Student: A glutamine in a loop of the target sits right against the antibody's third heavy-chain binding loop. What are these molecules?

Tutor: The target is an HTH cro/C1-type domain-containing protein from Oceanospirillaceae, and the binder is an antibody Fv. The structures and binding effects we discuss may be plausible, but all are computed rather than measured.

Student: Here is the target: MQSDNPENACPWNDFESNSQQLDPLVESAIEVRKTLQLTQVKFSRRLGISVRTLRDWEQGRRHPCGAARTLLRCIAKHPDLIS

And the starting design: VH: EVQLVQSGAEVKKPGASVKVSCKASGYTFTILAMYWVRQAPGQGLEWIGEILPGSGNTNFNEKFKSRATLTVDTSTSTAYLELSSLRSEDTAVYYCARGSNFDYWGQGTLVTVSS VL: DIQMTQSPSSLSASVGDRVTITCKASQNIDDDLAWFQQKPGKAPKGLIYSTSDLQSGVPSRFSGSGSGTDFTLTISSLQPEDFATYYCQQDLDDSVTFGQGTKVEIK

Co-folded model of the target and the binder:
């Protein structure tokens, strides 16, 4: 179990130790953010997460889990929901 | 090809209102914010506000908040800026620009306020 | 409100010169800083967003750097078409602020 901030961290051992590849769901989210031309601040605000969490995801320091993964899948299919 | 085409030049008297249009084409109008920026003769750029066409949500420069209205018509992919209670210092070229990257700009609309 | 202060307000340079323009924010804006070029009678043209990312079609002689409050636009070898006014701009919050501009003139 990872002792991260609980708001967007998994209580399970869902982490990316030793990974060189960014989570594909995060890569998709980055593409949505850039397509919408949103800053990390504005994008995180529309997703209802902290900008620190989004920066950690995009930097590969943490990865999304639980409800956050479902949210990212939804916006990948329907980016208009947060535009 | 992305285009932002603005309405023509306007001449107004102090106290009047002006409504500038910006018709967008070549992209999905509702996915990018539309920004409004003005430039007085010989001066720098001044942000007026922005509108998200999908929700209609707006943010304004506090200087303009009481006098500026931003609207969109998604059926025509057109954004509008209305500025009321015009003064001579409102004489400027008014631009629309799309997205937080400001990657495409309208050609500008000269609004002249003179008595 | 976040104020953006550019320096210098104007400069004279020759073709081939390295030109550096600075922009200071009144508070931390992370890397949410853009640079624009404007020629007389024309709409501004985007050069750089997110501090260092070049807009499509912008020549590689343009580069941006900095973070937090201190930012720099560099033109590594000035070309005749680069004589223009340059603006920095922040878009961190739900507000947008431009710098006062820097006019780059032929020497």
């Amino acid at each position: 179990m990872q002792s991260d901030n609980p708001e967007n961290a998994c209580p399970w051992n869902d982490f990316e130790s030793n990974s060189q590849q960014l989570d594909p769901l995060v890569e998709s989210a980055i593409e949505v953010r850039k397509t919408l031309q949103l800053t990390q601040v504005k994008f995180s605000r529309r997703l209802g997460i902290s900008v620190r969490t989004l920066r950690d995801w995009e930097q590969g320091r943490r990865h999304p889990c639980g409800a956050a993964r479902t949210l990212l899948r939804c916006i990948a299919k329907h980016p208009d929901l947060i535009s | 090809e992305v285009q932002l085409v603005q309405s023509g030049a306007e001449v107004k008297k102090p106290g009047a209102s002006v409504k500038v249009s910006c018709k967008a084409s070549g992209y999905t109008f509702t996915i990018l914010a539309m920004y409004w920026v003005r430039q007085a003769p010989g001066q720098g750029l001044e942000w007026i506000g922005e509108i998200l066409p999908g929700s209609g949500n707006t943010n304004f420069n506090e200087k303009f908040k009481s006098r500026a209205t931003l609207t969109v018509d998604t059926s025509t992919s057109t954004a509008y800026l209305e500025l009321s209670s015009l003064r001579s210092e409102d004489t400027a070229v008014y631009y629309c620009a799309r997205g937080s990257n400001f990657d495409y700009w309208g050609q500008g609309t000269l609004v002249t306020v003179s008595s | 409100d976040i104020q953006m202060t550019q320096s210098p307000s104007s400069l004279s340079a020759s073709v081939g010169d390295r030109v550096t323009i600075t922009c200071k924010a009144s508070q931390n804006i992370d890397d949410d800083l853009a640079w624009f070029q404007q020629k007389p009678g024309k709409a501004p043209k985007g050069l750089i967003y997110s501090t260092s990312d070049l807009q499509s079609g912008v020549p590689s002689r343009f580069s941006g750097s900095g973070s937090g409050t201190d930012f720099t636009l560099t033109i590594s070898s000035l070309q005749p078409e680069d004589f223009a006014t340059y603006y920095c701009q922040q878009d961190l919050d739900d507000s947008v602020t431009f710098g006062q501009g820097t006019k780059v003139e032929i020497k």

Tutor: Numbering is sequential along each chain. Binder residues are marked heavy or light, and the rest, like that glutamine, Gln37, are the target's. Each candidate is built on the best design so far and compared with it.

Student: Heavy Tyr35 hydrogen-bonds to Lys42, and light Asp93 forms a salt bridge with Arg45. Can I order heavy Tyr35Ser with light Asp93Glu without worrying about losing binding?

Tutor: Binding is predicted to hold steady. The serine has no lasting target contact and the glutamate only grazes Lys42 and Arg45, while heavy Ser100 gains packing on Gln37. The contacts don't explain why the losses cost so little. We keep the starting design.

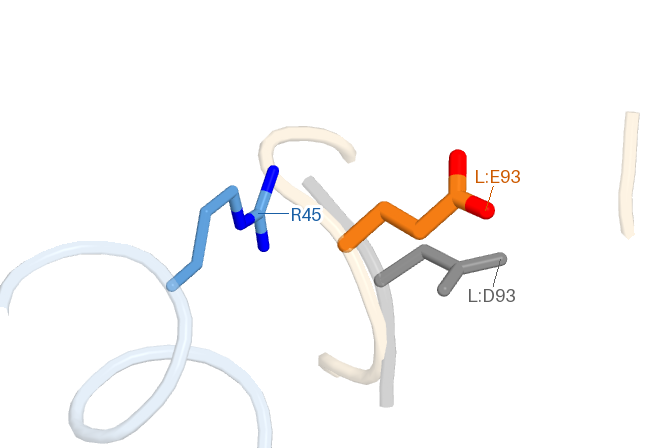
Light Asp93Glu near Arg45, with the old side chain gray, the new one orange and the target's residues blue. Dashes in these pictures mark polar contacts in a single prediction; only those that persist from model to model count as bonds in the text.

Student: Light Asp32 packs against Thr39. Is binding preserved in the light Asp32Ser variant?

Tutor: Preserved and greatly improved, by prediction, so this becomes the best design so far. Serine hardly reaches Thr39, but light Leu92 gains a backbone hydrogen bond to it, light Asp93 packs on Val41, and heavy Ser100 on Gln37. Light Asp94 loses its salt bridge to Arg45. A small, neutral residue probably lets the neighbouring loop settle against the target.

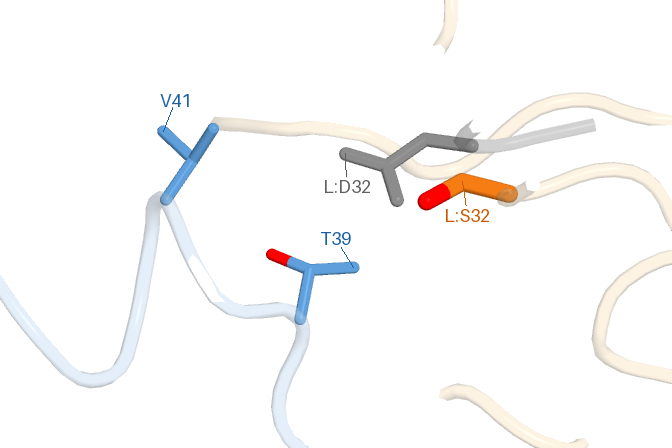
Light Asp32Ser beside Thr39 and Val41.

Student: Heavy Ile31 brushes Thr35, Leu36 and Ser83, and heavy Gly99 brushes Gln37. Does heavy Ile31Val with heavy Gly99Asp weaken or strengthen binding?

Tutor: It weakens predicted binding sharply, and no reliable bound arrangement emerges. A charged side chain replacing glycine might crowd the loop at Gln37, but the pair doesn't isolate that.

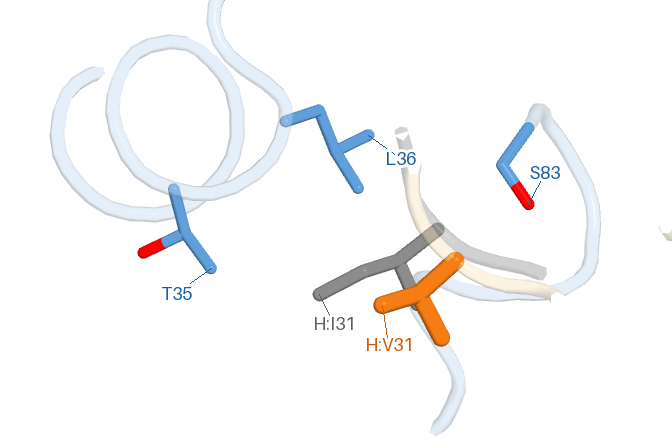
Heavy Ile31Val, laid onto the earlier design's pose, near Thr35, Leu36 and Ser83.

Student: Heavy Gly54 just reaches Ser83, and light Asp91 forms a salt bridge with Lys42. I wonder whether heavy Gly54Ser with light Asp91Asn makes a weaker binder.

Tutor: The prediction is stronger, in fact, and both replacements are carried forward. Heavy Ser54 hydrogen-bonds to the backbone and side chain of Ser83, while light Asn91 holds Lys42 with a neutral hydrogen bond. The added polar contacts may help, though either replacement could be responsible.

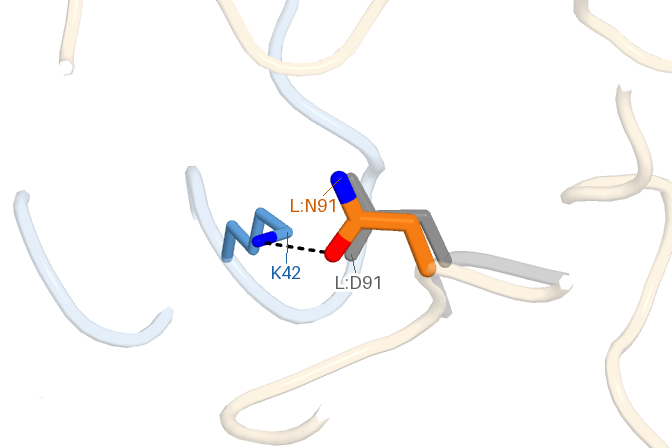
Light Asp91Asn beside Lys42.

Student: Heavy Leu52 rests on Arg46 and Ser83, and heavy Ser54 has those hydrogen bonds. Characterise the effect of heavy Leu52Trp with heavy Ser54Ile.

Tutor: Neutral: modelled binding is about the same, so neither is kept. Tryptophan extends the packing to Leu38, and isoleucine trades the hydrogen bonds for packing on Asp80. Extra surface contact may offset the lost polar contacts.

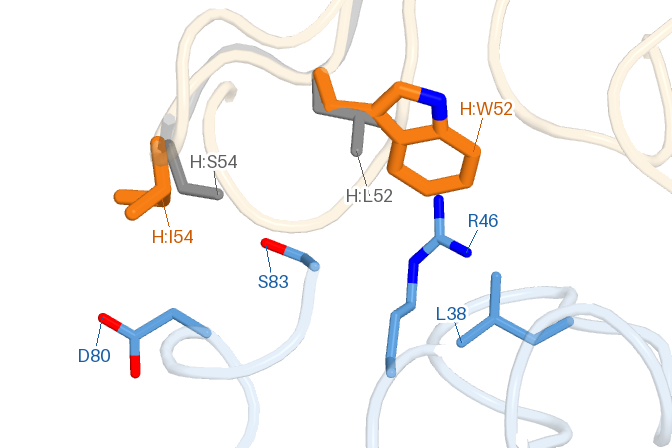
Heavy Leu52Trp and Ser54Ile among Leu38, Arg46, Asp80 and Ser83.

Student: Heavy Gly99 skims Gln37, while heavy Ser100 packs on it and makes hydrogen bonds involving both backbones. Does heavy Gly99Ser with heavy Ser100Thr improve recognition?

Tutor: No, predicted recognition is far worse. Heavy Ser99 bonds to and packs on Gln37, and heavy Thr100 keeps a bond to its backbone while touching Lys42. But heavy Asn101 loses its packing and backbone bond to Gln37, suggesting that added bulk disturbs the loop's fit.

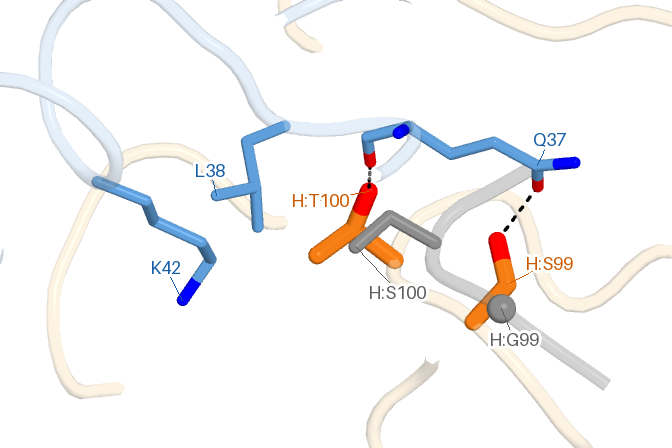
Heavy Ser100Thr and Gly99Ser near Gln37, Leu38 and Lys42.

Student: Back to heavy Leu52, on Arg46 and Ser83. Could I order heavy Leu52Glu without losing binding?

Tutor: Yes, binding is expected to stay level, though we keep leucine. Glutamate retains the packing and adds a salt bridge to Arg46, and heavy Glu50 gains one to Lys42. Heavy Ser54 loses its bond to the Ser83 backbone. The cost of taking a charge out of water may cancel the gains.

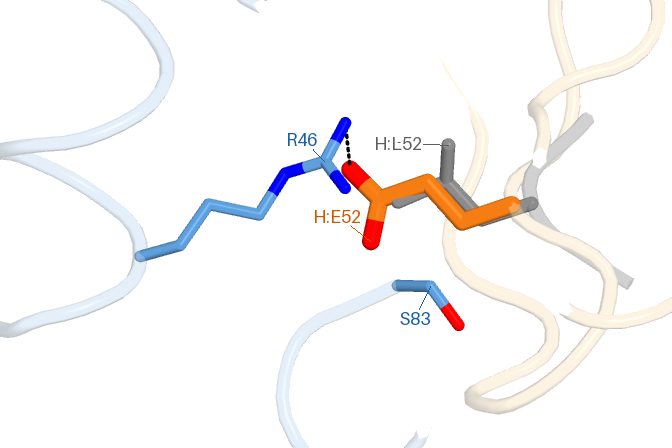
Heavy Leu52Glu beside Arg46 and Ser83.

Student: Heavy Ser54 bonds to Ser83, and light Leu92 packs on Val41 with its backbone bonded to Thr39. Does binding survive heavy Ser54Arg with light Leu92Asn?

Tutor: It is greatly reduced in the prediction. Arginine packs on Asp80 and Leu81 and bonds to their backbones, but asparagine only grazes Lys42 and Arg45. Heavy Leu52 leaves Arg46 and Ser83, and light Asp30 loses its salt bridge to Arg55. The binder seems to shift, and either replacement could cause that.

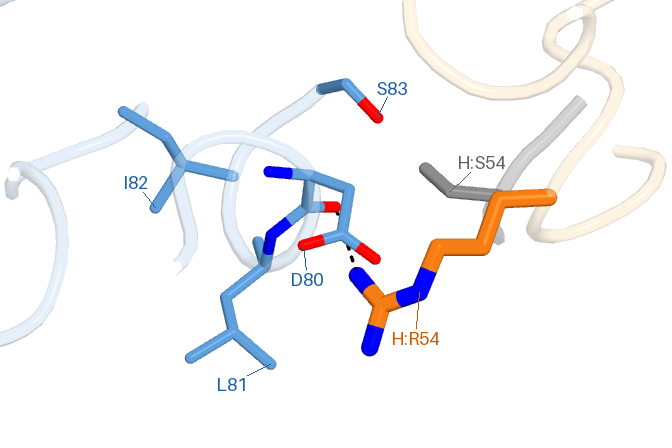
Heavy Ser54Arg near Asp80, Leu81, Ile82 and Ser83.

Student: Heavy Gly99 lies lightly against Gln37, and heavy Ser100 bonds to it. Does heavy Gly99Glu with heavy Ser100Met strengthen or weaken binding?

Tutor: Computed binding is much weaker, with no trustworthy complex to inspect. Two long side chains may simply not fit in this loop.

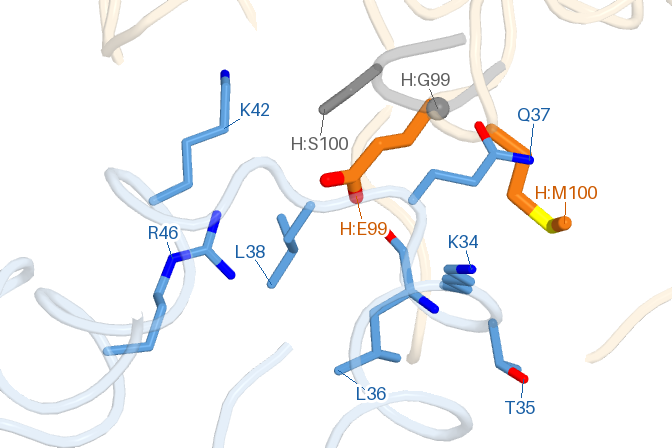
Heavy Ser100Met and Gly99Glu, laid onto the earlier design's pose, near Leu36, Gln37, Leu38 and Lys42.

Student: Might heavy Gly99Ser alone, replacing that faint contact with Gln37, make a weaker binder?

Tutor: Yes, far weaker by prediction. Serine bonds to and packs on Gln37, and light Asp94 regains Arg45. Yet heavy Ser100 loses its packing on Gln37, heavy Asn101 its backbone bond there, and light Leu92 its backbone bond to Thr39. Even a small side chain is costly, so glycine probably provides space or a backbone shape the loop needs.

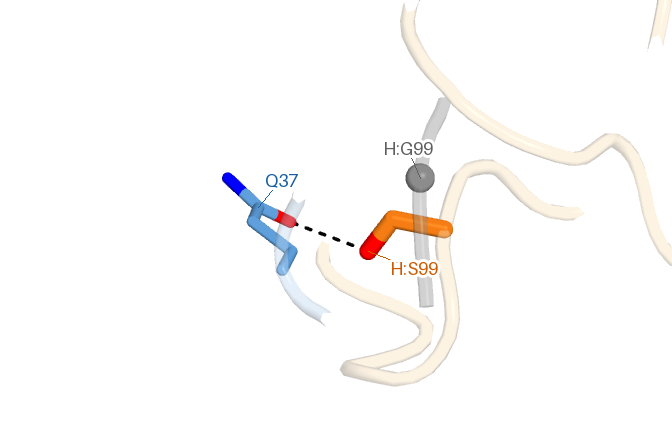
Heavy Gly99Ser beside Gln37.

Student: Heavy Ile31 sits loosely near Thr35, Leu36, Asp80 and Ser83. How would you characterise heavy Ile31Thr?

Tutor: As neutral: predicted binding is essentially unaltered, and isoleucine stays. Threonine just brushes Leu36 and Ser83. Heavy Glu50 gains a salt bridge to Lys42, and heavy Leu52 slips off Ser83. Such a loosely engaged position probably has little to lose.

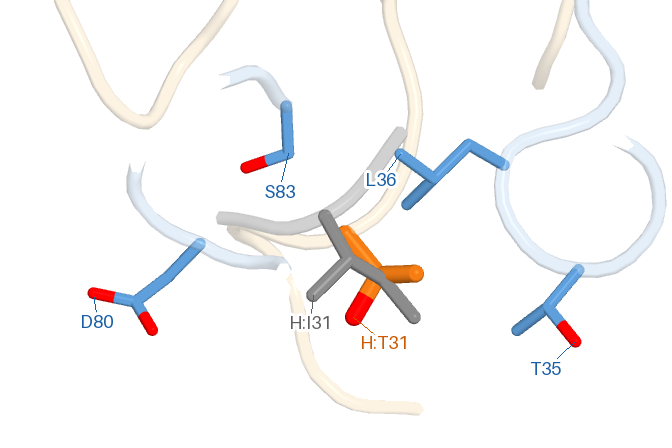
Heavy Ile31Thr near Thr35, Leu36, Asp80 and Ser83.

Student: Heavy Ser54 bonds to Ser83, and heavy Arg98 hardly meets Gln37. Does heavy Ser54Gly with heavy Arg98Gly give better recognition?

Tutor: No, modelled recognition falls steeply, and no convincing pose appears. Earlier designs dock with heavy Gly54, so I suspect the arginine supports its loop, but it is never replaced alone.

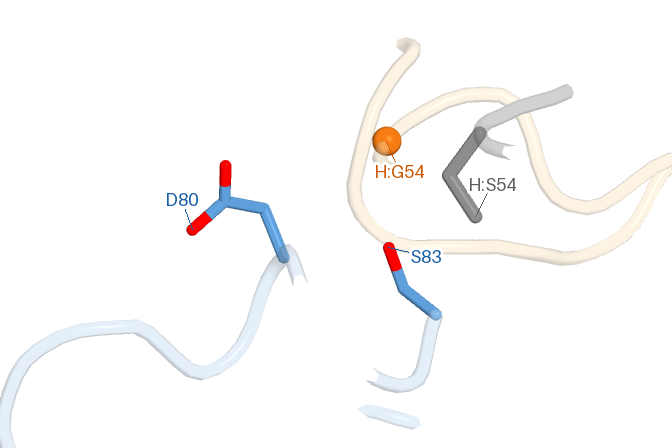
Heavy Ser54Gly near Asp80 and Ser83.

Student: Neither heavy Pro53 nor light Asp94 now has a steady target contact. Can I order heavy Pro53Thr with light Asp94Glu without fear of losing binding?

Tutor: Yes, binding is predicted to improve, making this the best design so far. The longer glutamate packs on Arg45 and forms a salt bridge with it. Threonine only skims Ser83, but heavy Ser54 and Ser55 now bond to Ser83 backbone to backbone, replacing the earlier bonds from heavy Ser54. Better reach and a loop freed from proline could both contribute.

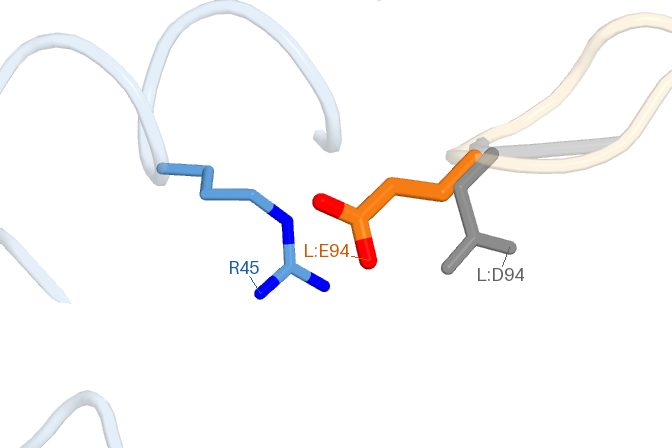
Light Asp94Glu beside Arg45.

Student: Heavy Ile31 still only grazes Thr35, Leu36 and Ser83. Is binding preserved with heavy Ile31Trp?

Tutor: Essentially preserved in the prediction, so it isn't adopted. Tryptophan packs on Thr35, Leu36, Pro79 and Asp80 without evident benefit. Taken with the threonine result, this suggests a tolerant edge position.

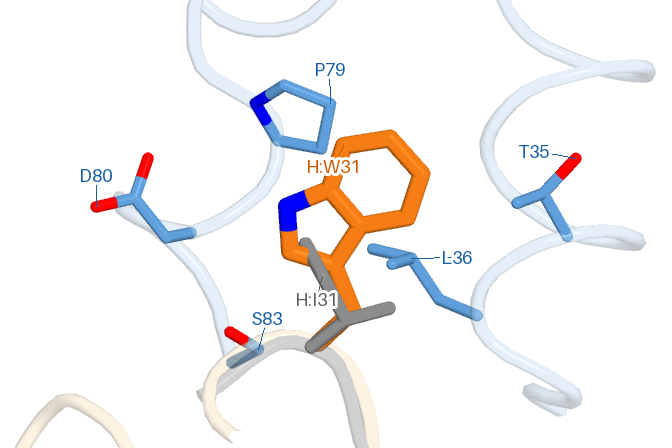
Heavy Ile31Trp among Thr35, Leu36, Pro79, Asp80 and Ser83.

Student: Light Ser32 scarcely reaches Thr39, while light Leu92 bonds to it through the backbone and packs on Val41. Does light Ser32Trp with light Leu92Tyr weaken or strengthen binding?

Tutor: It weakens computed binding greatly. Tryptophan packs on Leu38 and Thr39, and tyrosine keeps leucine's contacts, but light Asp93 loses both Val41 and its salt bridge to Arg45. The rings may together push that part of the loop away.

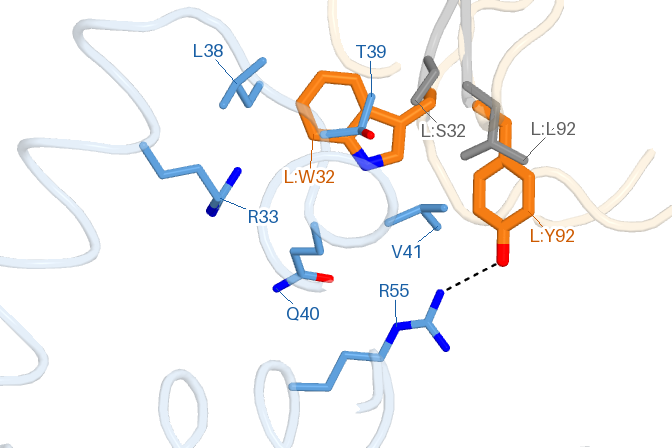
Light Leu92Tyr and Ser32Trp near Leu38, Thr39 and Val41.

Student: Heavy Leu32 packs on Leu36 and Gln37, and heavy Ser100 bonds to Gln37. Could you tell me whether heavy Leu32Tyr with heavy Ser100Thr makes a weaker binder?

Tutor: Yes, a much weaker one is predicted. Tyrosine keeps the packing and adds a bond to the Thr35 backbone. Threonine touches Gln37 and Lys42, but its own backbone no longer bonds to Gln37. That loss may matter, although the pair leaves the cause open.

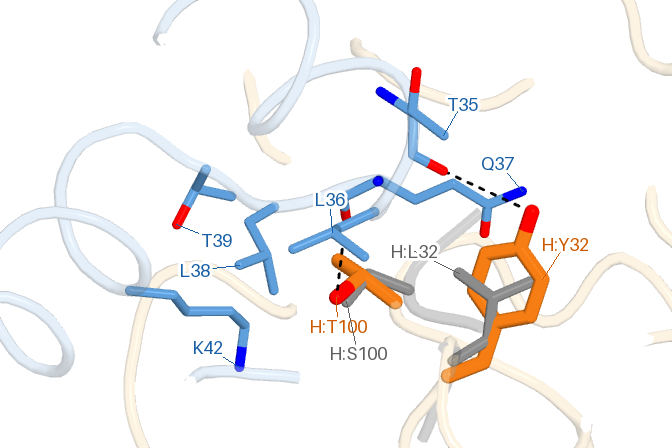
Heavy Ser100Thr and Leu32Tyr near Thr35, Leu36, Gln37 and Lys42.

Student: With heavy Ser100 packed on and bonded to Gln37, what is the effect of heavy Ser100Gln alone?

Tutor: Strongly unfavourable for predicted binding. Glutamine stays against Gln37 and reaches Lys42, but the bond to the Gln37 backbone disappears, as does light Asp93's backbone bond to Lys42. Serine's short hydroxyl-bearing side chain seems to fit where the larger ones tried do not.

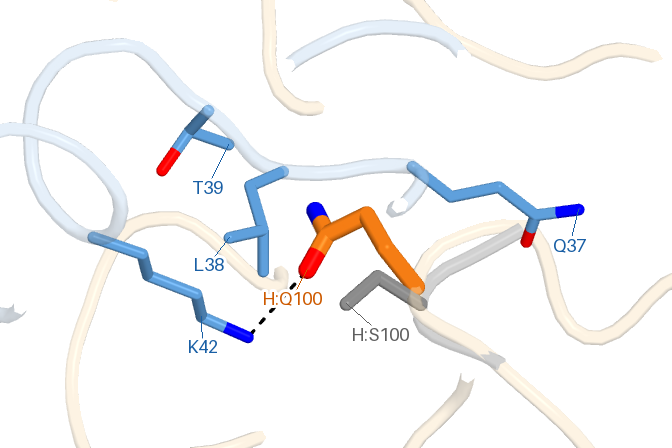
Heavy Ser100Gln near Gln37, Leu38, Thr39 and Lys42.

Student: Which design is best overall?

Tutor: The one carrying heavy Pro53Thr and Gly54Ser with light Asp32Ser, Asp91Asn and Asp94Glu. Its modelled interface is confident, and its predicted binding is far better than the start's: VH: EVQLVQSGAEVKKPGASVKVSCKASGYTFTILAMYWVRQAPGQGLEWIGEILTSSGNTNFNEKFKSRATLTVDTSTSTAYLELSSLRSEDTAVYYCARGSNFDYWGQGTLVTVSS VL: DIQMTQSPSSLSASVGDRVTITCKASQNIDDSLAWFQQKPGKAPKGLIYSTSDLQSGVPSRFSGSGSGTDFTLTISSLQPEDFATYYCQQNLDESVTFGQGTKVEIK

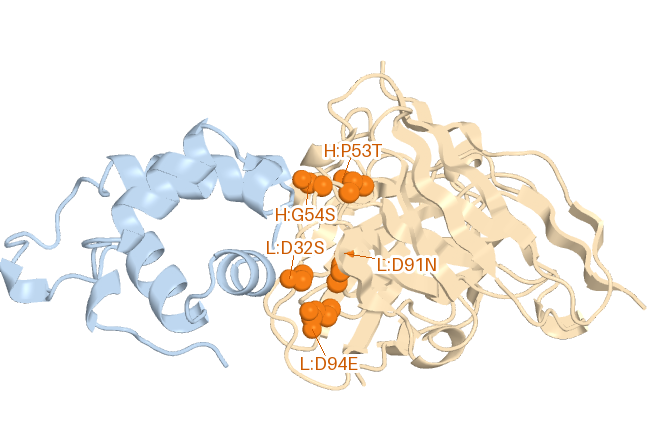
The whole final complex, with the target pale blue, the binder pale orange and side chains that differ from the start as orange spheres.

Student: So what does this target want from a binder?

Tutor: The predictions favor a close fit around Gln37, with glycine at heavy 99, serine at heavy 100, hydrogen bonds from heavy Asn101 and Asp103, and heavy Leu32 packed alongside. Near Thr39 and Val41, they favor a small neutral residue at light 32 and leucine at light 92.

The best model meets Arg45 and Arg55 with acids, light Asp93, Glu94 and Asp30, while Lys42 takes neutral hydrogen bonds from heavy Tyr35 and light Asn91. Ser83 pairs with the backbone at heavy 54 and 55. Heavy 31 and 52 tolerate varied side chains without predicted gain.

The predictions argue against enlarging heavy 99 or 100 and against paired aromatics at light 32 and 92, and they suggest keeping heavy Arg98. A new contact seems worth little if it displaces the hydrogen bonds around it.